Scientist: The target is an anti-sigma factor antagonist from Streptomycetaceae: MEQTLAVTLDQRGGLTVLTLVGDIDHDTRPLLDGLLTRLPDPPGRIRVDMRGVPFMDSAGLHFLVELRRRQTTSGADVPTLVGVQEQPAGVLQLSGLDALLGIAA

The starting nanobody, numbered sequentially like the target, is: QVQLVESGGGLVQPGGSLRLSCVDSRSSFTDYIHNWYRQAPGKERELVAALLFNGEPEYADSVKGRFTISRDNAKNTVYLQMRDLKPEDTAVYYCNLFNVGRLRPAPWGQGTQVTVSS

In silico complex, binder last:
Amino acid sequence: MEQTLAVTLDQRGGLTVLTLVGDIDHDTRPLLDGLLTRLPDPPGRIRVDMRGVPFMDSAGLHFLVELRRRQTTSGADVPTLVGVQEQPAGVLQLSGLDALLGIAA
Amino acid sequence: QVQLVESGGGLVQPGGSLRLSCVDSRSSFTDYIHNWYRQAPGKERELVAALLFNGEPEYADSVKGRFTISRDNAKNTVYLQMRDLKPEDTAVYYCNLFNVGRLRPAPWGQGTQVTVSS
């Protein structure tokens, strides 16, 4: 099953919402790298909407770690993930990253 | 299969220091996240410290400023330097190695007991 990743960036006051739809993998990683360059400066709160992400590999982990580093280096809150599906939630739990990010129901 | 061996635990008085070691018995050319977890009696295992694949260390709030995670790549060893130990730090400490490329953790080792008591 192969799908194109769609990424959307919306700002709502002091909150930036990144909406991801599709698989996160090596082929789609450049879209995520592009998102990082478009984030507001100075950083505000970040929410990553993953309701549309059924799968992520190491590209997803790299993106989330880089996003977290950007926030913490700037003194901002770690990103909050919403709508995390079973496979990505499992990867976050097994890696320990679920303890280092905001995970919302 | 990776075999992790934790060591360096023991009995120490409050305010004391210990350095835990975790040796990866297998050389592998893959990116890893190295974690230290601990489990006190009757509690769930909790993340204490992580060394992310970008080299950034992270800590649970309860140990920030007192614990330091580091790695010696030449010795395939990850350390947890613990200072200013408190009775609530008493637990079995486990290291964990998560293979980022395979999205899989290593099997848990036996852990090393840390007991902080006067």

Colleague: All structures and outcomes here are computed rather than measured, with changes in binding reflecting how a structure prediction model rates each variant's interface.

Scientist: What does F53V/N96D/F98Y/P105Y do in the binder?

Colleague: It comes out far behind the starting design in the prediction, with no reliable placement. Originally, binder F53 in CDR2 lies against target L61, H62 and V65. In CDR3, F98 meets target L61, L94 and S95, while P105 rests on L94 and N96 grazes it. Shrinking one ring and adding polar groups near these leucines may spoil hydrophobic packing.

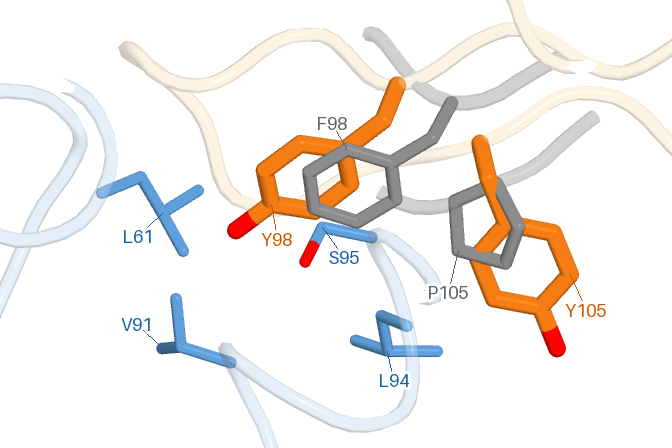
Binder F98Y/P105Y near target L61, L94 and S95, with old side chains gray, new ones orange and target residues blue. Throughout, dashed lines are the polar contacts of just the one model drawn; only those that persist from model to model count as bonds in the text.

Scientist: And T30S/E56L/G101V?

Colleague: The modelled interface is about level, so the start remains the running best. Binder positions 30 and 101 make no lasting contact either way. Leucine at CDR2 position 56 leans on target R69 as glutamate does, suggesting that this contact needs no negative charge.

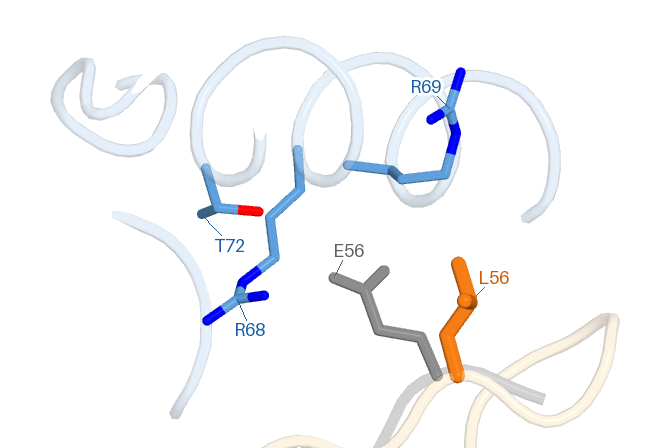
Binder E56L beside target R68, R69 and T72.

Scientist: How does I33L/F53S/V100L/P105S fare?

Colleague: It underperforms in silico, and its position is uncertain. In the running best, binder I33 in CDR1 touches target L97, and V100 in CDR3 touches target S58. The serines remove nonpolar surface at binder 53 and 105, a plausible cost.

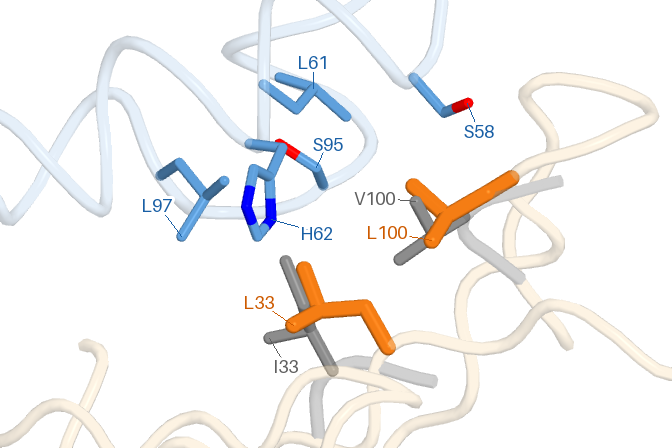
Binder V100L/I33L with target S58, L61 and L97.

Scientist: What about I33V/E58N/V100L?

Colleague: This is predicted to diminish binding greatly, and no dependable pose emerges. Binder E58 in CDR2 lies against target L100 and forms a salt bridge with target R68. Neutral asparagine cannot keep that charge pairing, which may contribute.

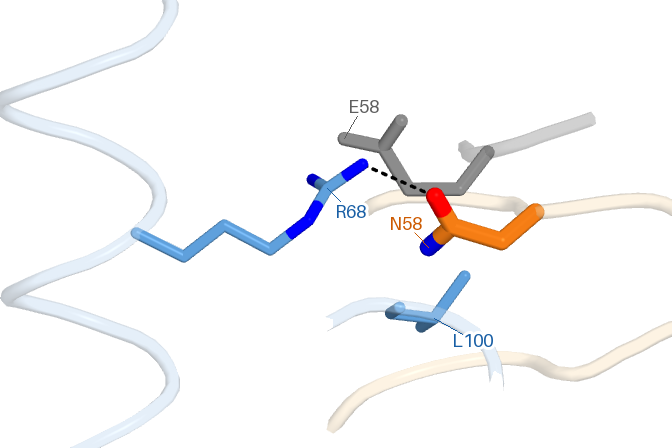
Binder E58N with target R68 and L100.

Scientist: What happens with F53H/E56I/E58S/V100L?

Colleague: The modelled interface deteriorates. Binder H53 keeps target H62 but loses L61 and V65, while binder S58 keeps target L100 but loses the R68 salt bridge. Binder I33 also parts from target L97. Binder I56 still meets target R69, and the new leucine reaches target L61 as well as S58, apparently too little compensation.

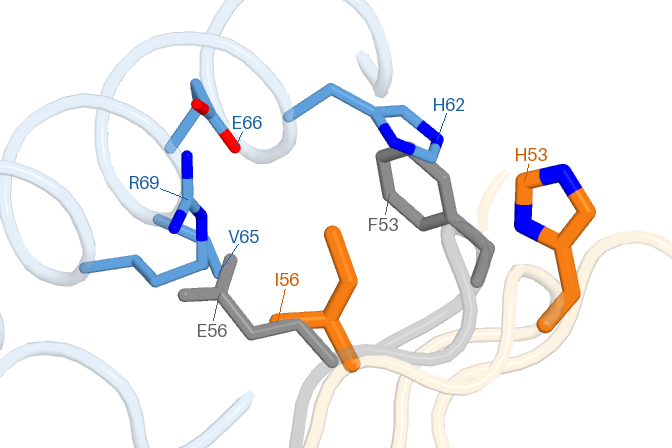
Binder F53H/E56I near target H62, V65 and R69, with the old binder overlaid on the new pose.

Scientist: And the candidate I33H/L52I/N54W?

Colleague: It falls far behind in the prediction and cannot be placed with confidence. Binder L52 in CDR2 sits against target V65, and N54 only brushes target V65 and R69. Tryptophan might crowd that helix, or histidine at binder 33 might suit target L97 poorly.

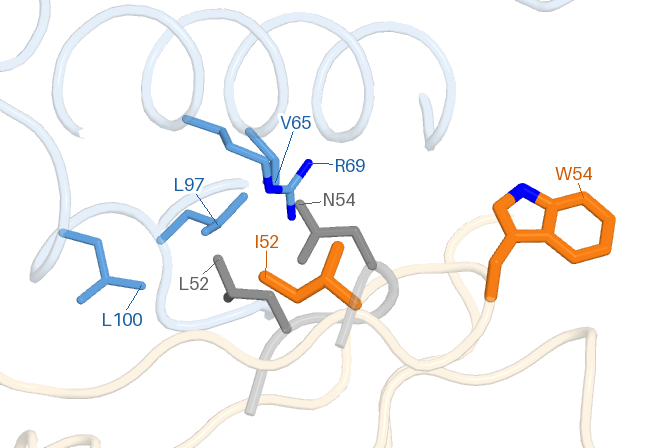
Binder L52I/N54W near target V65 and R69.

Scientist: Where does N54R/E58S/N96F land?

Colleague: It underperforms badly in silico, without a trustworthy pose. Serine gives up the salt bridge to target R68, and arginine could bring positive charge near target R69. Phenylalanine also adds bulk where binder N96 only skims target L94.

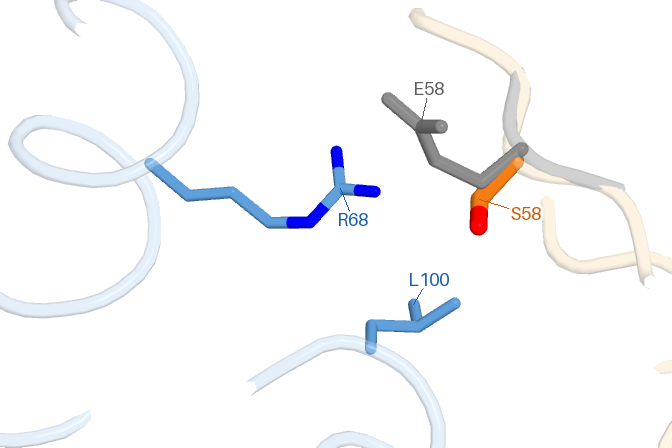
Binder E58S, overlaid on the earlier pose, with target R68 and L100.

Scientist: What of I33T/F53Y/E56R/L103G?

Colleague: Predicted binding drops sharply, and the new contacts are unresolved. Binder L103 in CDR3 covers target D57 and V91, and glycine deletes that side chain. Arginine at binder 56 may repel target R69, while positions 33 and 53 gain hydroxyls near nonpolar surface.

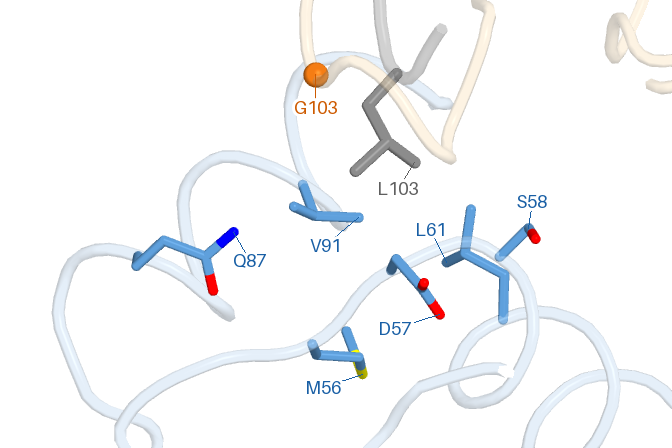
Binder L103G near target D57 and V91.

Scientist: How about S28T/F29L/P105A?

Colleague: It comes out ahead in the prediction and becomes the running best. Binder CDR1 positions 28 and 29 have no stable contact before or after, and A105 touches target L94 more lightly than proline does. The contacts don't explain the gain.

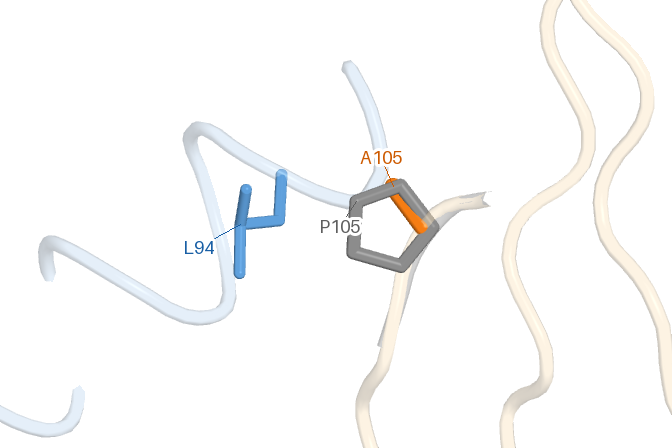
Binder P105A beside target L94.

Scientist: And N35R/F98H/A105G?

Colleague: The modelled interface deteriorates severely, leaving no convincing pose. Binder N35 in CDR1 hydrogen-bonds to the backbone of target S95, a spacing that long arginine probably cannot match. Histidine and glycine also offer less hydrophobic surface to target L94.

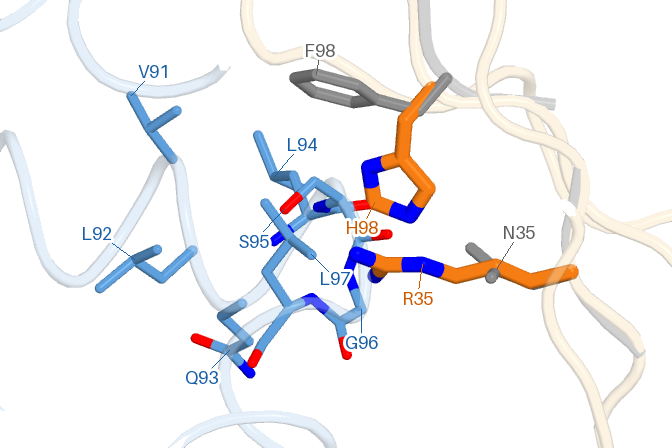
Binder F98H/N35R, overlaid on the earlier pose, near target L94 and S95.

Scientist: What does T30D/N54E/E56Y/R104E do?

Colleague: It is predicted to boost binding, and all four substitutions carry forward. Binder Y56 keeps the contact with target R69, E54 loses asparagine's faint contacts, and positions 30 and 104 stay clear of the target. Binder A105 settles onto target L94, while I33 leaves target L97. An aromatic ring suits arginine, and the added negative charge may help, but neither effect is isolated.

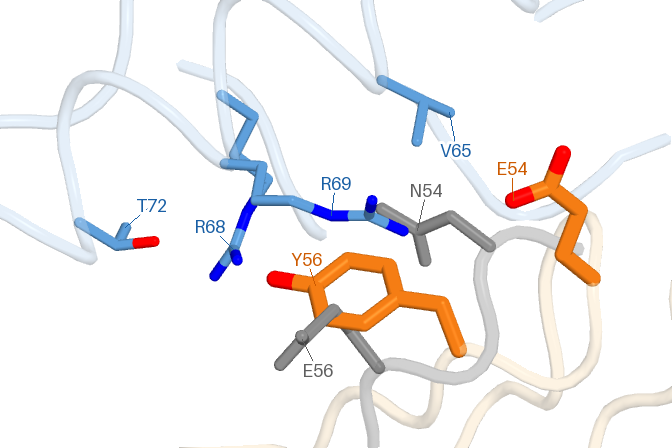
Binder E56Y/N54E near target V65, R69 and T72.

Scientist: How does H34L/G55D/P57A/V100L compare?

Colleague: It outperforms the running best in silico and replaces it. Binder L100 touches target S58 as valine does, and binder 34, 55 and 57 make no persistent contact. Binder L103 gains target F55, though E54 now sits near the like-charged target E66. V100L also appears in three losing candidates, so their other substitutions may be responsible there.

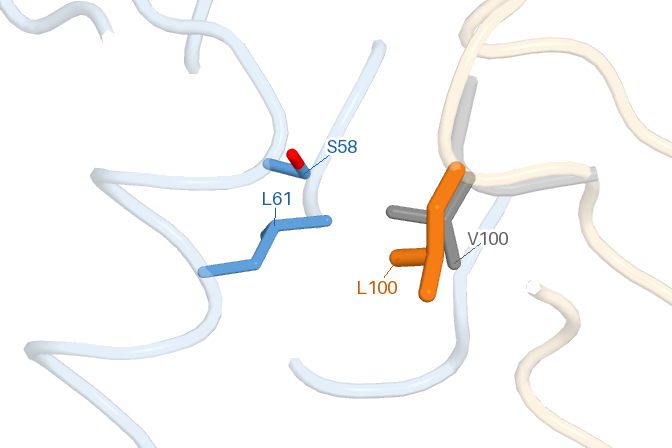
Binder V100L with target S58 and L61.

Scientist: What about F53Y/Y56Q/F98L/L103S?

Colleague: It trails far behind in the prediction, with no settled placement. Glutamine removes the ring lying on target V65 and R69, and serine shortens the side chain covering target F55, D57 and V91. With binder F53 and F98 altered too, lost packing is a likely cause.

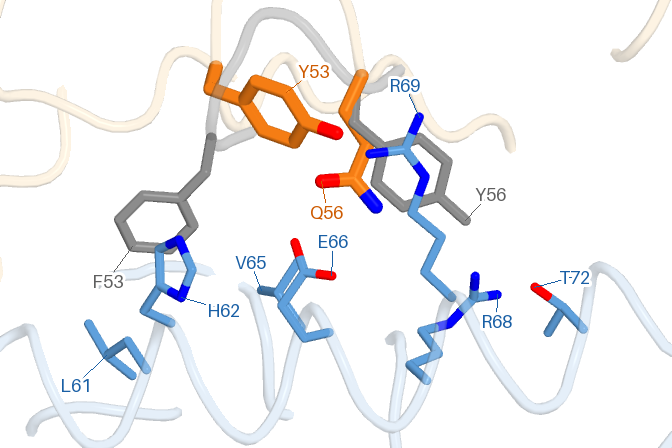
Binder Y56Q/F53Y, overlaid on the earlier pose, near target H62, V65 and R69.

Scientist: And Y32H/G101V/A106S?

Colleague: The modelled interface improves, making this the running best. None of these CDR1 and CDR3 positions holds a target contact before or after. Elsewhere, binder Y56 gains a hydrogen bond to target T72, and L103 loses target V91. The benefit may be indirect, through loop shape.

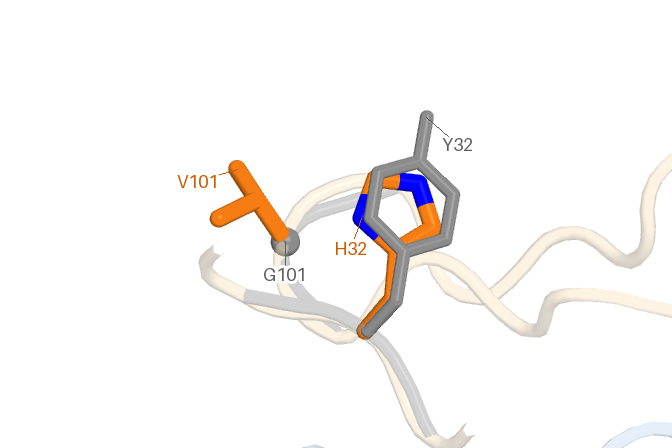
Binder Y32H/G101V, with no target residue near enough to draw.

Scientist: How does F53M/E58W/F98D fare?

Colleague: It is predicted to diminish binding steeply, and its pose is unreliable. Aspartate puts a charge where binder F98 meets target L61 and L94, which is probably costly. The salt bridge to target R68 and the ring at binder 53 go as well.

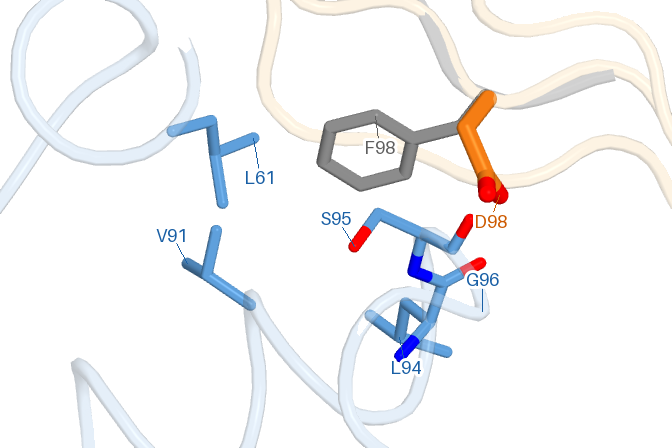
Binder F98D, overlaid on the earlier pose, near target L61, L94 and S95.

Scientist: What happens with F53A/Y56H/F98G/L103F?

Colleague: It underperforms heavily in silico, with no credible placement. Alanine and glycine strip away the rings around target L61, and histidine may miss the hydrogen bond to target T72. A larger residue at binder 103, where leucine touches target D57, evidently doesn't rescue the set.

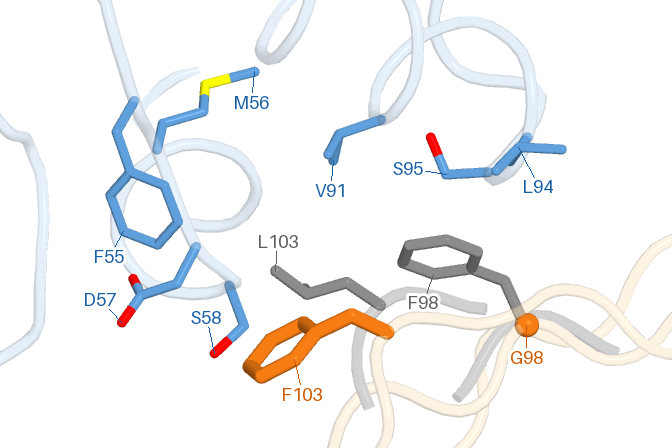
Binder L103F/F98G, overlaid on the earlier pose, near target D57, V91 and L94.

Scientist: Which design is best overall?

Colleague: The one carrying S28T/F29L/P105A, T30D/N54E/E56Y/R104E, H34L/G55D/P57A/V100L and Y32H/G101V/A106S. It comes out far ahead of the start in the prediction, with a confidently modelled interface: QVQLVESGGGLVQPGGSLRLSCVDSRSTLDDHILNWYRQAPGKERELVAALLFEDYAEYADSVKGRFTISRDNAKNTVYLQMRDLKPEDTAVYYCNLFNLVRLEASPWGQGTQVTVSS

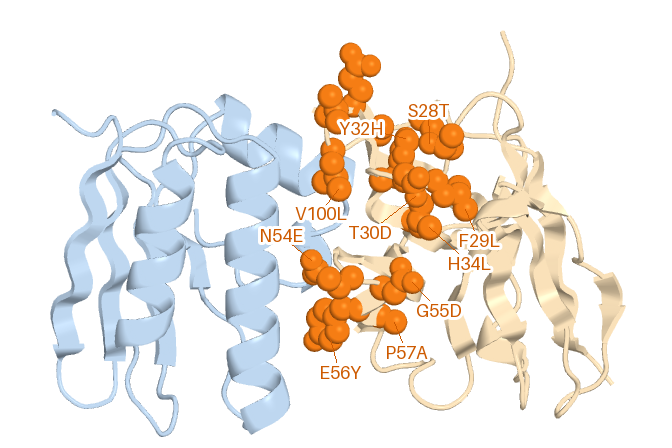
The whole final complex, with the target pale blue, the binder pale orange and side chains that differ from the start as orange spheres.

Scientist: So what does this target want from a binder?

Colleague: The predictions favor hydrophobic cover for its helices: binder F53 and F98 over target L61, V65 and L94, supported by binder L52 on V65 and framework L47 on target A99 and L100. They favor glutamate at binder 58 for target R68, and asparagine at 35 for the target S95 backbone. Tyrosine fits at binder 56 against target R69 and T72, as do leucines at 100 and 103 and alanine at 105.

They disfavor shrinking those phenylalanines or making them polar, and giving up the salt bridge. Every candidate altering binder I33, F53, E58, F98 or L103 falls behind, though always alongside other substitutions, so individual blame is uncertain. The predicted gains come from keeping those residues while varying the rim and positions outside the interface.